Target, a DUF497-containing protein from Alphaproteobacteria: MFLTEFEWDESKRLSNIDKHGIDFEDAIEVFLSPLIVAARSMGDEERHIAVGTAAGHVIAVVYTMRSGRCRVISARKARTNERKAYHAQVLGRHSSGTNGLEQG

Starting nanobody, numbered sequentially along its chain: QVQLQESGGGLVQPGGSLRLSCAASGLTGSIIAMSWYRQAPGKERELVATTNVEKGTIQYADSVKGRFTISRDNAKNTVSLQMNSLKPEDTAVYYCNLFYRNGRWEIQYWGQGTQVTVSS

Modelled complex:
């Protein structure tokens, strides 16, 4: 996915804050950092899941592409398997301090 | 691990030229696309040019067509942006962007950015 203009339903933005504690205006920061995108999205409209970092946390952003714009549908904390995939693909699972401590 | 190294930014007078370069290293899968983006102060980051390796296509932003040329050196996994007839409006931080496929994942990498300043 290429970085582009972002859009969303305002009522969905507000409900996402209430439900998940994440504002879409902050969530889109994932697209300005290393991220992974699942190569699968199903339904009448293709949906994608981007996993990346925003405000120091690994989050998952569900979005679709419409007329060259990225429509944000939801944003939530990344699940354990999503965080593991992110670290493996982006960081190569060798954050040097963490790897050393895990072996101790 | 994949790394991107950008070079070629600087200060140039209007009408001048610069050539940006971005080399990708540490690749263990396949490149989907390599692109240049730019971000001027107070503006959102925007696509300047992209070469889609999988589709074999090249695209440019309307504002740079005819002045900028994106090219890729297949042997070195390097993308370049030749910028001619530069205007003050081209002043921005230019970012290399790589889309890369590894198994079932598509991964985005960004360079650190290189400053291009067009001023008399």
């Amino acid at each position: 996915m290429f970085l582009t203009e972002f859009e969303w339903d305002e009522s969905k933005r507000l409900s996402n804050i209430d439900k998940h504690g994440i504002d879409f205006e902050d969530a889109i920061e994932v697209f300005l950092s290393p991220l992974i995108v699942a190569a699968r999205s199903m339904g009448d409209e293709e949906r994608h899941i981007a996993v990346g970092t925003a405000a120091g946390h690994v989050i998952a952003v569900v979005y679709t592409m419409r007329s060259g714009r990225c429509r944000v549908i939801s944003a939530r904390k990344a699940r354990t398997n999503e965080r593991k995939a992110y670290h493996a693909q982006v960081l190569g699972r060798h954050s040097s301090g963490t790897n050393g401590l895990e072996q101790g | 691990q994949v790394q991107l190294q950008e070079s070629g930014g600087g200060l140039v007078q209007p009408g001048g030229s610069l050539r940006l370069s971005c080399a990708a290293s540490g690749l263990t899968g396949s490149i989907i696309a390599m692109s240049w983006y730019r971000q001027a102060p107070g503006k959102e980051r925007e696509l300047v040019a992209t070469t889609n390796v999988e589709k074999g296509t090249i695209q440019y932003a309307d504002s740079v067509k005819g002045r900028f040329t994106i090219s890729r050196d297949n042997a070195k996994n390097t993308v370049s942006l030749q910028m001619n007839s530069l205007k003050p409006e081209d002043t921005a931080v230019y970012y290399c962007n790589l889309f890369y496929r590894n198994g079932r994942w598509e991964i985005q990498y960004w360079g650190q950015g290189t400053q291009v300043t067009v001023s008399s």

All structures and binding outcomes here are computed, not measured.

## Trial 1: Phe99, Glu106, Tyr109

Flagging Phe99→Leu/Glu106→Arg/Tyr109→Pro: predicted to bind far more loosely than the parent sequence, here the starting nanobody. In the parent's CDR3, Phe99 rests against target Phe2, Glu106 pairs backbones with target Val37, and Tyr109 hydrogen-bonds to the backbone of target Gln89. The variant cannot be placed reliably, and no single mutation can be blamed.

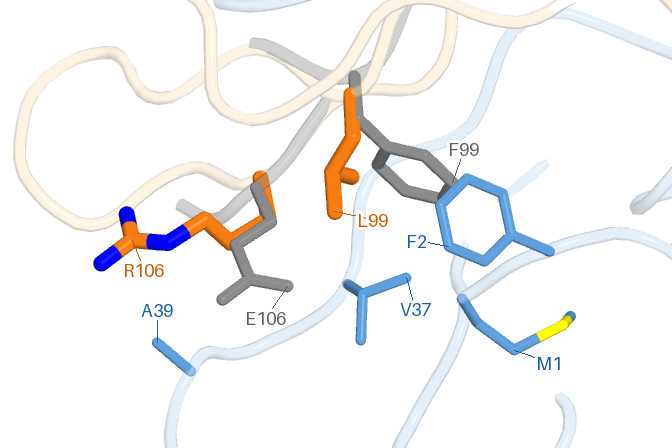
Glu106→Arg/Phe99→Leu overlaid on the parent's pose near target Phe2 and Val37, with old side chains gray, new ones orange and target residues blue. Dashes in these pictures mark polar contacts in a single prediction; the description keeps to bonds found in a majority of the models.

## Trial 2: Glu106

Once Glu106→His is introduced, binding is expected to fall sharply relative to the parent sequence. No dependable pose remains. The original hydrogen bond to target Val37 uses only backbone atoms, so it does not explain why the side chain matters.

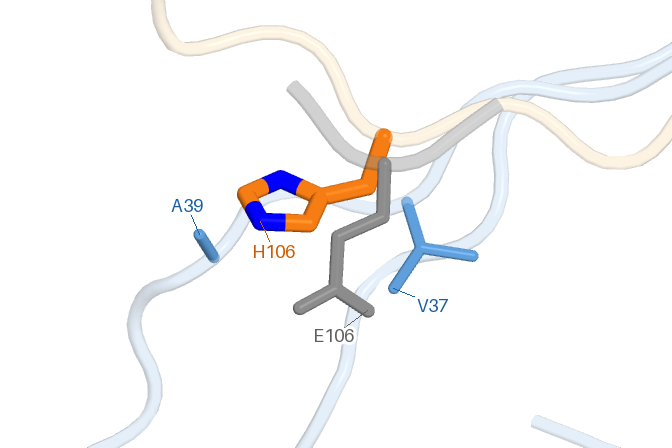
Glu106→His overlaid on the parent's pose near target Val37 and Ala39.

## Trial 3: Ile107, Gln108

Taken as a pair, Ile107→Val/Gln108→Pro is predicted to disfavor binding strongly. Binder Ile107 contacts target Ile36, while Gln108 hydrogen-bonds to the backbone of target Phe31 and Ser33 and pairs backbones with Leu35. Proline lacks an amide hydrogen and fits strands poorly, which may explain why the variant finds no convincing pose.

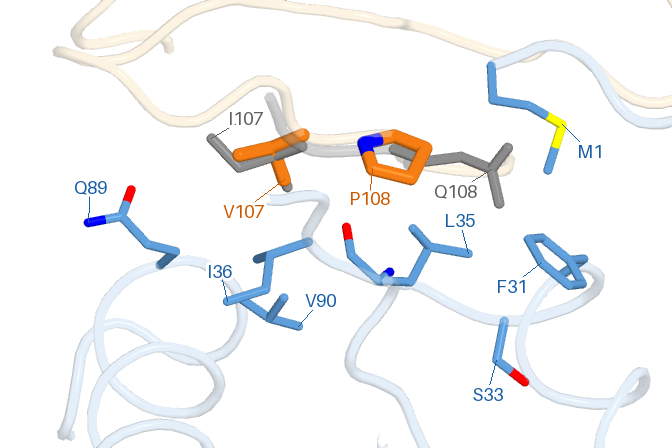
Ile107→Val/Gln108→Pro overlaid on the parent's pose near target Phe31, Ser33, Leu35 and Ile36.

## Trial 4: Tyr109

In the modelled complex, Tyr109→Leu is a strongly affinity-enhancing mutation. The binder trades a hydrogen bond to the backbone of target Gln89 for packing against target Pro34, whose nonpolar ring plausibly suits leucine. This variant becomes the parent sequence.

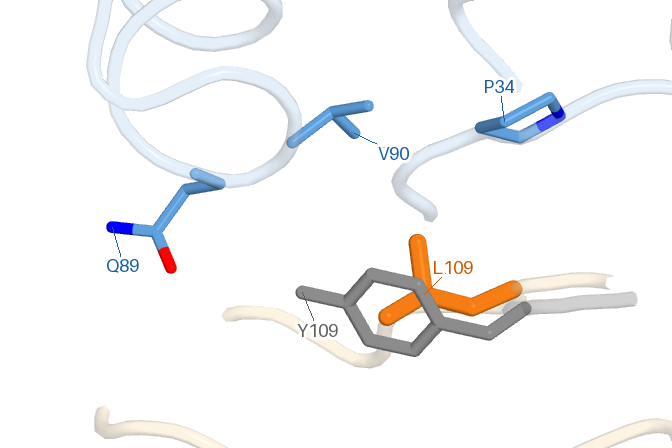
Tyr109→Leu with target Pro34, Gln89 and Val90.

## Trial 5: Phe99

With Phe99→Tyr in place, the binder is predicted to roughly match the parent sequence. Either ring now lies against target Met1, and the hydroxyl adds no evident contact. The binder keeps Phe99.

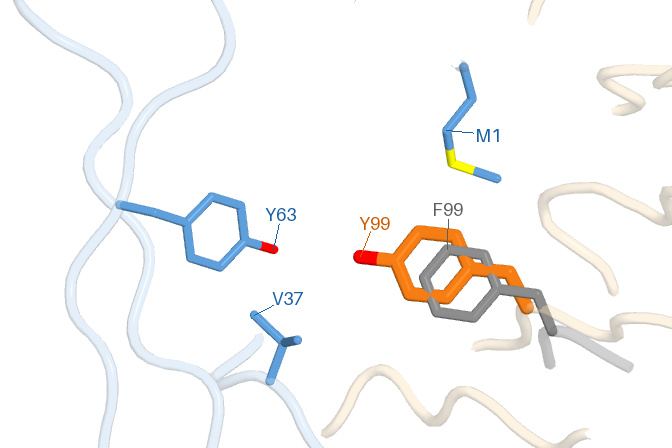
Phe99→Tyr with target Met1, Val37 and Tyr63.

## Trial 6: Ala33, Ser35

Flagging Ala33→Phe/Ser35→Tyr: computed to be much looser than the parent sequence. Neither original CDR1 residue consistently touches the target, nor does the new Phe33. Binder Tyr35 hydrogen-bonds to the backbone of target Met1 and packs against Phe2, so the contacts do not explain the loss. The added bulk may crowd the nanobody itself.

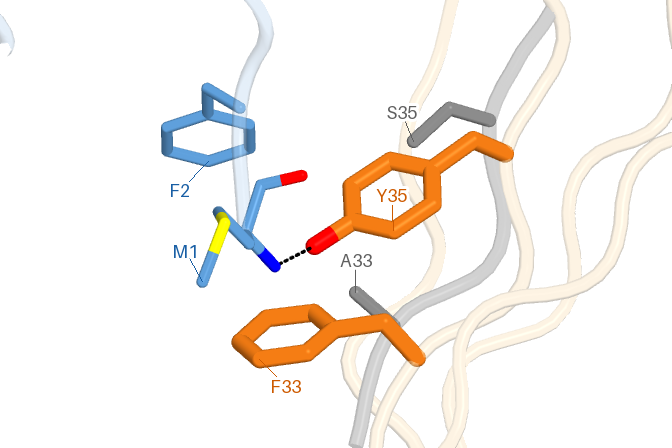
Ala33→Phe/Ser35→Tyr with target Met1 and Phe2.

## Trial 7: Asn52, Leu109

Once Asn52→Leu/Leu109→Ile is made, binding is expected to decrease relative to the parent sequence. Binder position 52, in CDR2, has no lasting target contact either way. Ile109 only grazes target Pro34, suggesting that leucine's shape fits better, although the mutations are not tested separately.

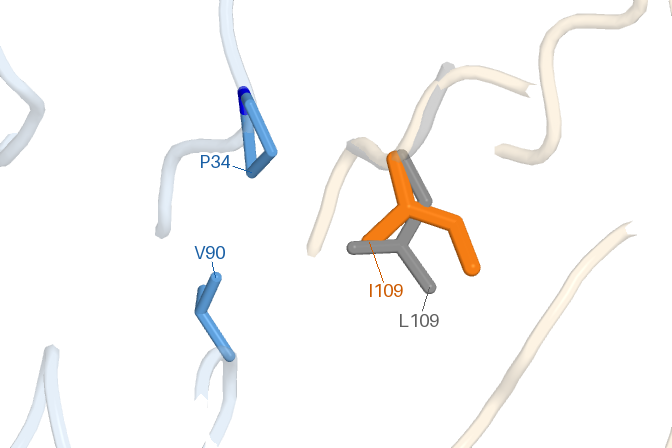
Leu109→Ile with target Pro34 and Val90.

## Trial 8: Ile107

Taken on its own, Ile107→Thr is predicted to disfavor binding. Isoleucine packs against both strand residue Ile36 and helix residue Gln89 of the target, whereas threonine keeps only Ile36. A hydroxyl probably suits this spot less well than a wholly nonpolar side chain.

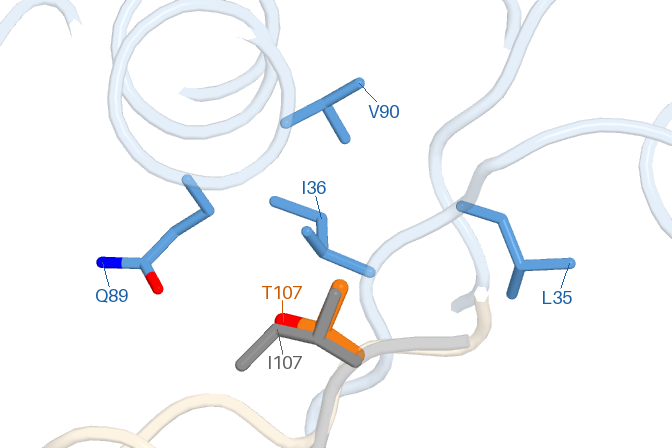
Ile107→Thr with target Leu35, Ile36, Gln89 and Val90.

## Trial 9: Ser35, Tyr100

For the modelled complex, Ser35→Phe/Tyr100→Trp is a strongly affinity-reducing change. Binder Phe35 just brushes target Met1, and position 100 remains marginal at target Gln89. Binder Gln108 also loses its hydrogen bond to the backbone of target Ser33. The larger rings may disturb the fit while adding little packing.

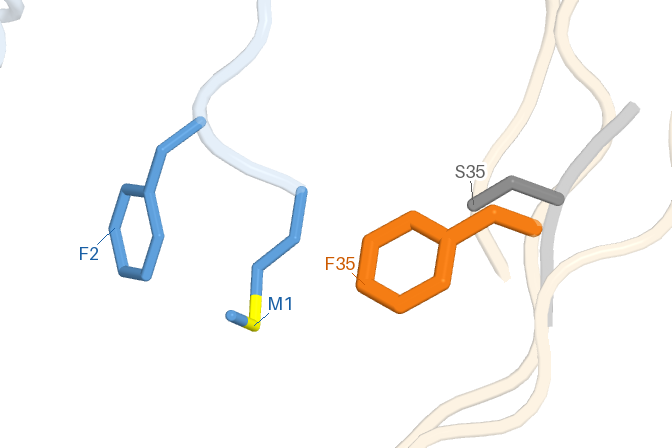
Ser35→Phe with target Met1 and Phe2.

## Trial 10: Ile107

With Ile107→Tyr in place, the binder is predicted to fall far short of the parent sequence. It has no trustworthy pose. The space beside target Ile36 and Gln89 is probably too small for tyrosine.

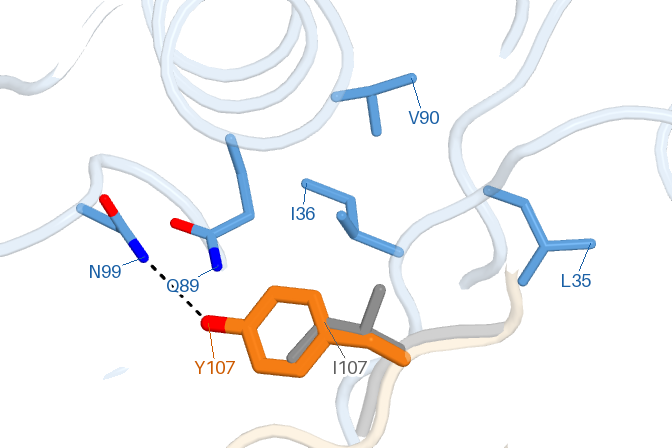
Ile107→Tyr with target Leu35, Ile36, Gln89 and Val90.

## Trial 11: Phe99, Arg104, Leu109

Flagging Phe99→Leu/Arg104→Leu/Leu109→Tyr: predicted to be far looser than the parent sequence. In the parent, Phe99 contacts target Met1, Arg104 skims target Val37, and Leu109 covers target Pro34. The variant cannot be positioned with confidence. Undoing trial 4 likely contributes, but the other mutations may too.

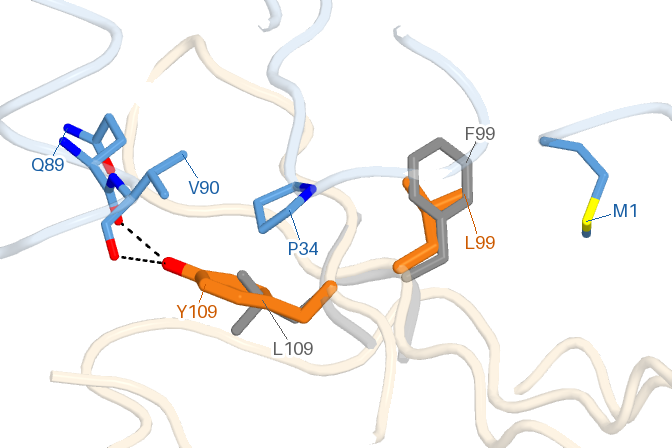
Phe99→Leu/Leu109→Tyr with target Met1, Pro34 and Gln89.

## Trial 12: Asn102

Once Asn102→Asp is introduced, binding is expected to drop below that of the parent sequence. The hydrogen bond to target Gln89 gives way to a glancing contact. Aspartate has a similar shape but is charged and lacks the amide donor, either of which could account for this.

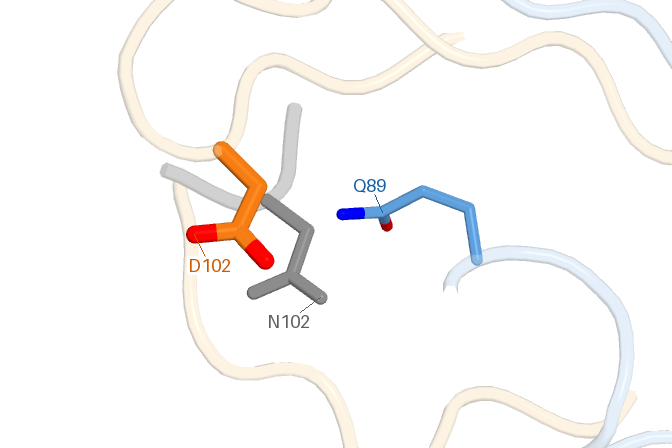
Asn102→Asp with target Gln89.

## Trial 13: Glu106, Ile107, Gln108

Taken together, Glu106→Asp/Ile107→Val/Gln108→Met is predicted to favor binding. Asp106 keeps the backbone pairing with target Val37 and adds packing against Ala39, while Val107 still meets target Ile36 and Gln89. Met108 gives up glutamine's hydrogen bonds to target Phe31 and Ser33, packs against Phe31 instead, and preserves the packing and backbone pairing with Leu35. Elsewhere, binder Gln1 gains a hydrogen bond to the backbone of target Val90, and binder Asn102 gains packing against Gln89.

No mutation can be credited alone, though valine's acceptance here points to proline as the likelier problem in trial 3. All three pass into the parent sequence.

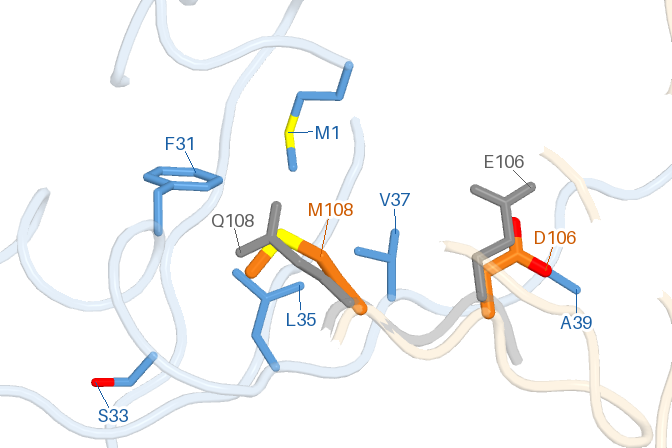
Glu106→Asp/Gln108→Met with target Phe31, Leu35, Val37 and Ala39.

## Trial 14: Thr50, Gln59

In the modelled complex, Thr50→Gly/Gln59→Asp is roughly affinity-neutral. Both CDR2 positions only graze target Phe2, before and after. Binder Arg104 loses its backbone hydrogen bond with target Ala39 at no apparent net cost. The parent sequence stays unchanged.

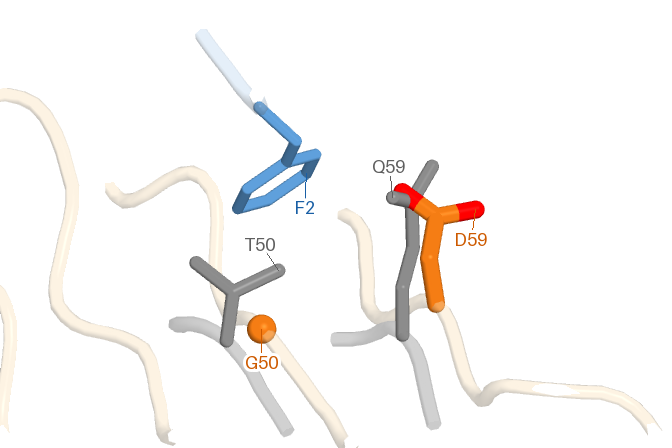
Thr50→Gly/Gln59→Asp with target Phe2.

## Trial 15: Trp105

With Trp105→His in place, the binder is predicted to underperform the parent sequence by a wide margin. Tryptophan spans the target's strand at Ile36, Val37 and Ala38 and its helix at Ala85 and Gln89. The variant has no reliable pose, presumably because the smaller, more polar ring cannot bridge that surface.

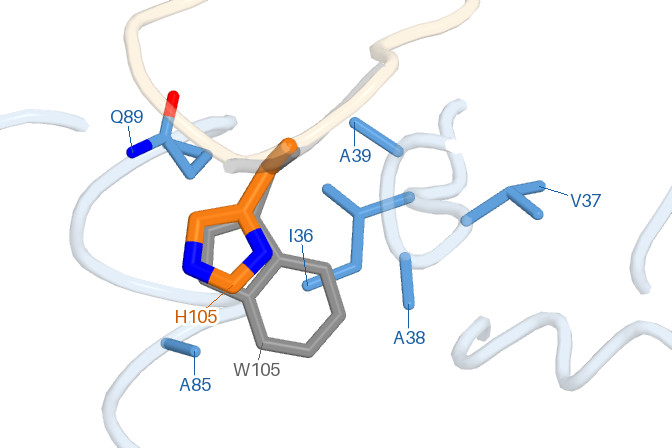
Trp105→His overlaid on the parent's pose near target Ile36, Ala38, Ala85 and Gln89.

## Trial 16: Ala33, Phe99

Flagging Ala33→Ser/Phe99→Tyr: predicted to be tighter than the parent sequence. Binder position 99 moves from a faint contact with target Met1 to packing against Phe2, while binder Ser33 makes no consistent contact. In the framework, Tyr37 gains a hydrogen bond to the backbone of target Phe2, and Arg45 gains packing against target Leu3.

Phe99→Tyr alone looks neutral in trial 5, so the gain may depend on the serine, the combination or the newer parent. Both mutations are carried forward.

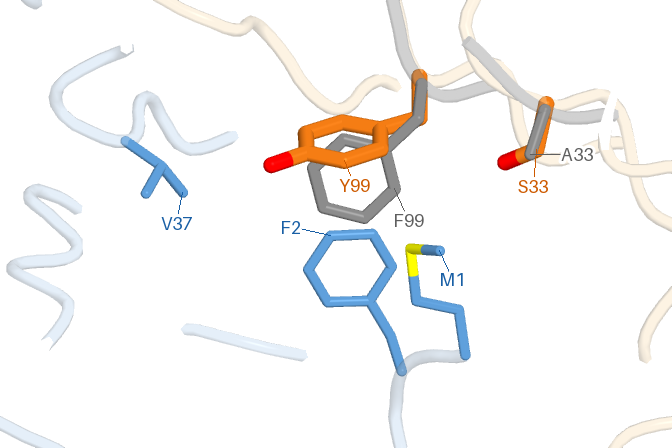
Ala33→Ser/Phe99→Tyr with target Met1, Phe2 and Val37.

## Trial 17: Gly103

Once Gly103→Ala is made, binding is expected to decrease relative to the parent sequence. A light touch on target Ala39 disappears, although binder Gln1 gains packing against target Leu91. These contacts explain little, but glycine may allow a CDR3 turn that alanine strains. Gly103 stays.

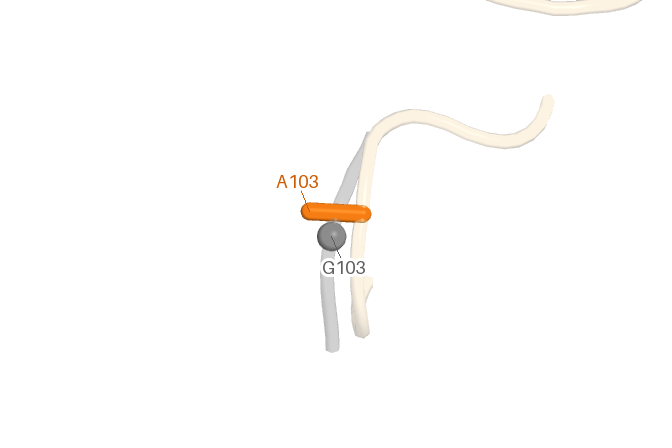
Gly103→Ala, with no target residue close enough to draw.

## What this target favors

The best design comes from trial 16. It carries Ala33→Ser/Phe99→Tyr/Glu106→Asp/Ile107→Val/Gln108→Met/Tyr109→Leu, has a confidently modelled interface, and is predicted to bind far better than the starting nanobody.

Final sequence: QVQLQESGGGLVQPGGSLRLSCAASGLTGSIISMSWYRQAPGKERELVATTNVEKGTIQYADSVKGRFTISRDNAKNTVSLQMNSLKPEDTAVYYCNLYYRNGRWDVMLWGQGTQVTVSS

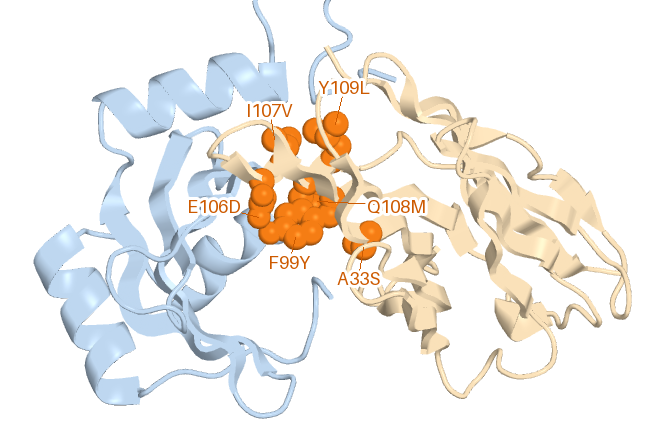
The final complex, with the target pale blue, the binder pale orange and side chains that differ from the start as orange spheres.

The predictions favor a CDR3 that runs along the target's strand, with binder Arg104, Asp106 and Met108 pairing backbones with target Ala39, Val37 and Leu35. On that scaffold, they favor tryptophan at binder position 105 to bridge strand and helix, a compact nonpolar residue at 107, leucine at 109 against target Pro34, and asparagine at 102 to hydrogen-bond with target Gln89. Glycine is preferred at 103 and an acidic residue at 106, while methionine at 108 is supported only in combination.

Beside the strand, binder Tyr37, Arg45 and Tyr99 hold the target's N-terminal Phe2 and Leu3. Framework Trp110 packs against target Leu3, Leu32 and Ser33 and hydrogen-bonds to the backbone of Phe31, though no trial tests these framework residues.

In the binder, the predictions argue against proline at 108 or 109, histidine at 105 or 106, threonine or tyrosine at 107, and aspartate at 102. Aromatic rings at CDR1 positions 33 and 35 also fare poorly, although they, like the prolines, are tried only alongside other mutations.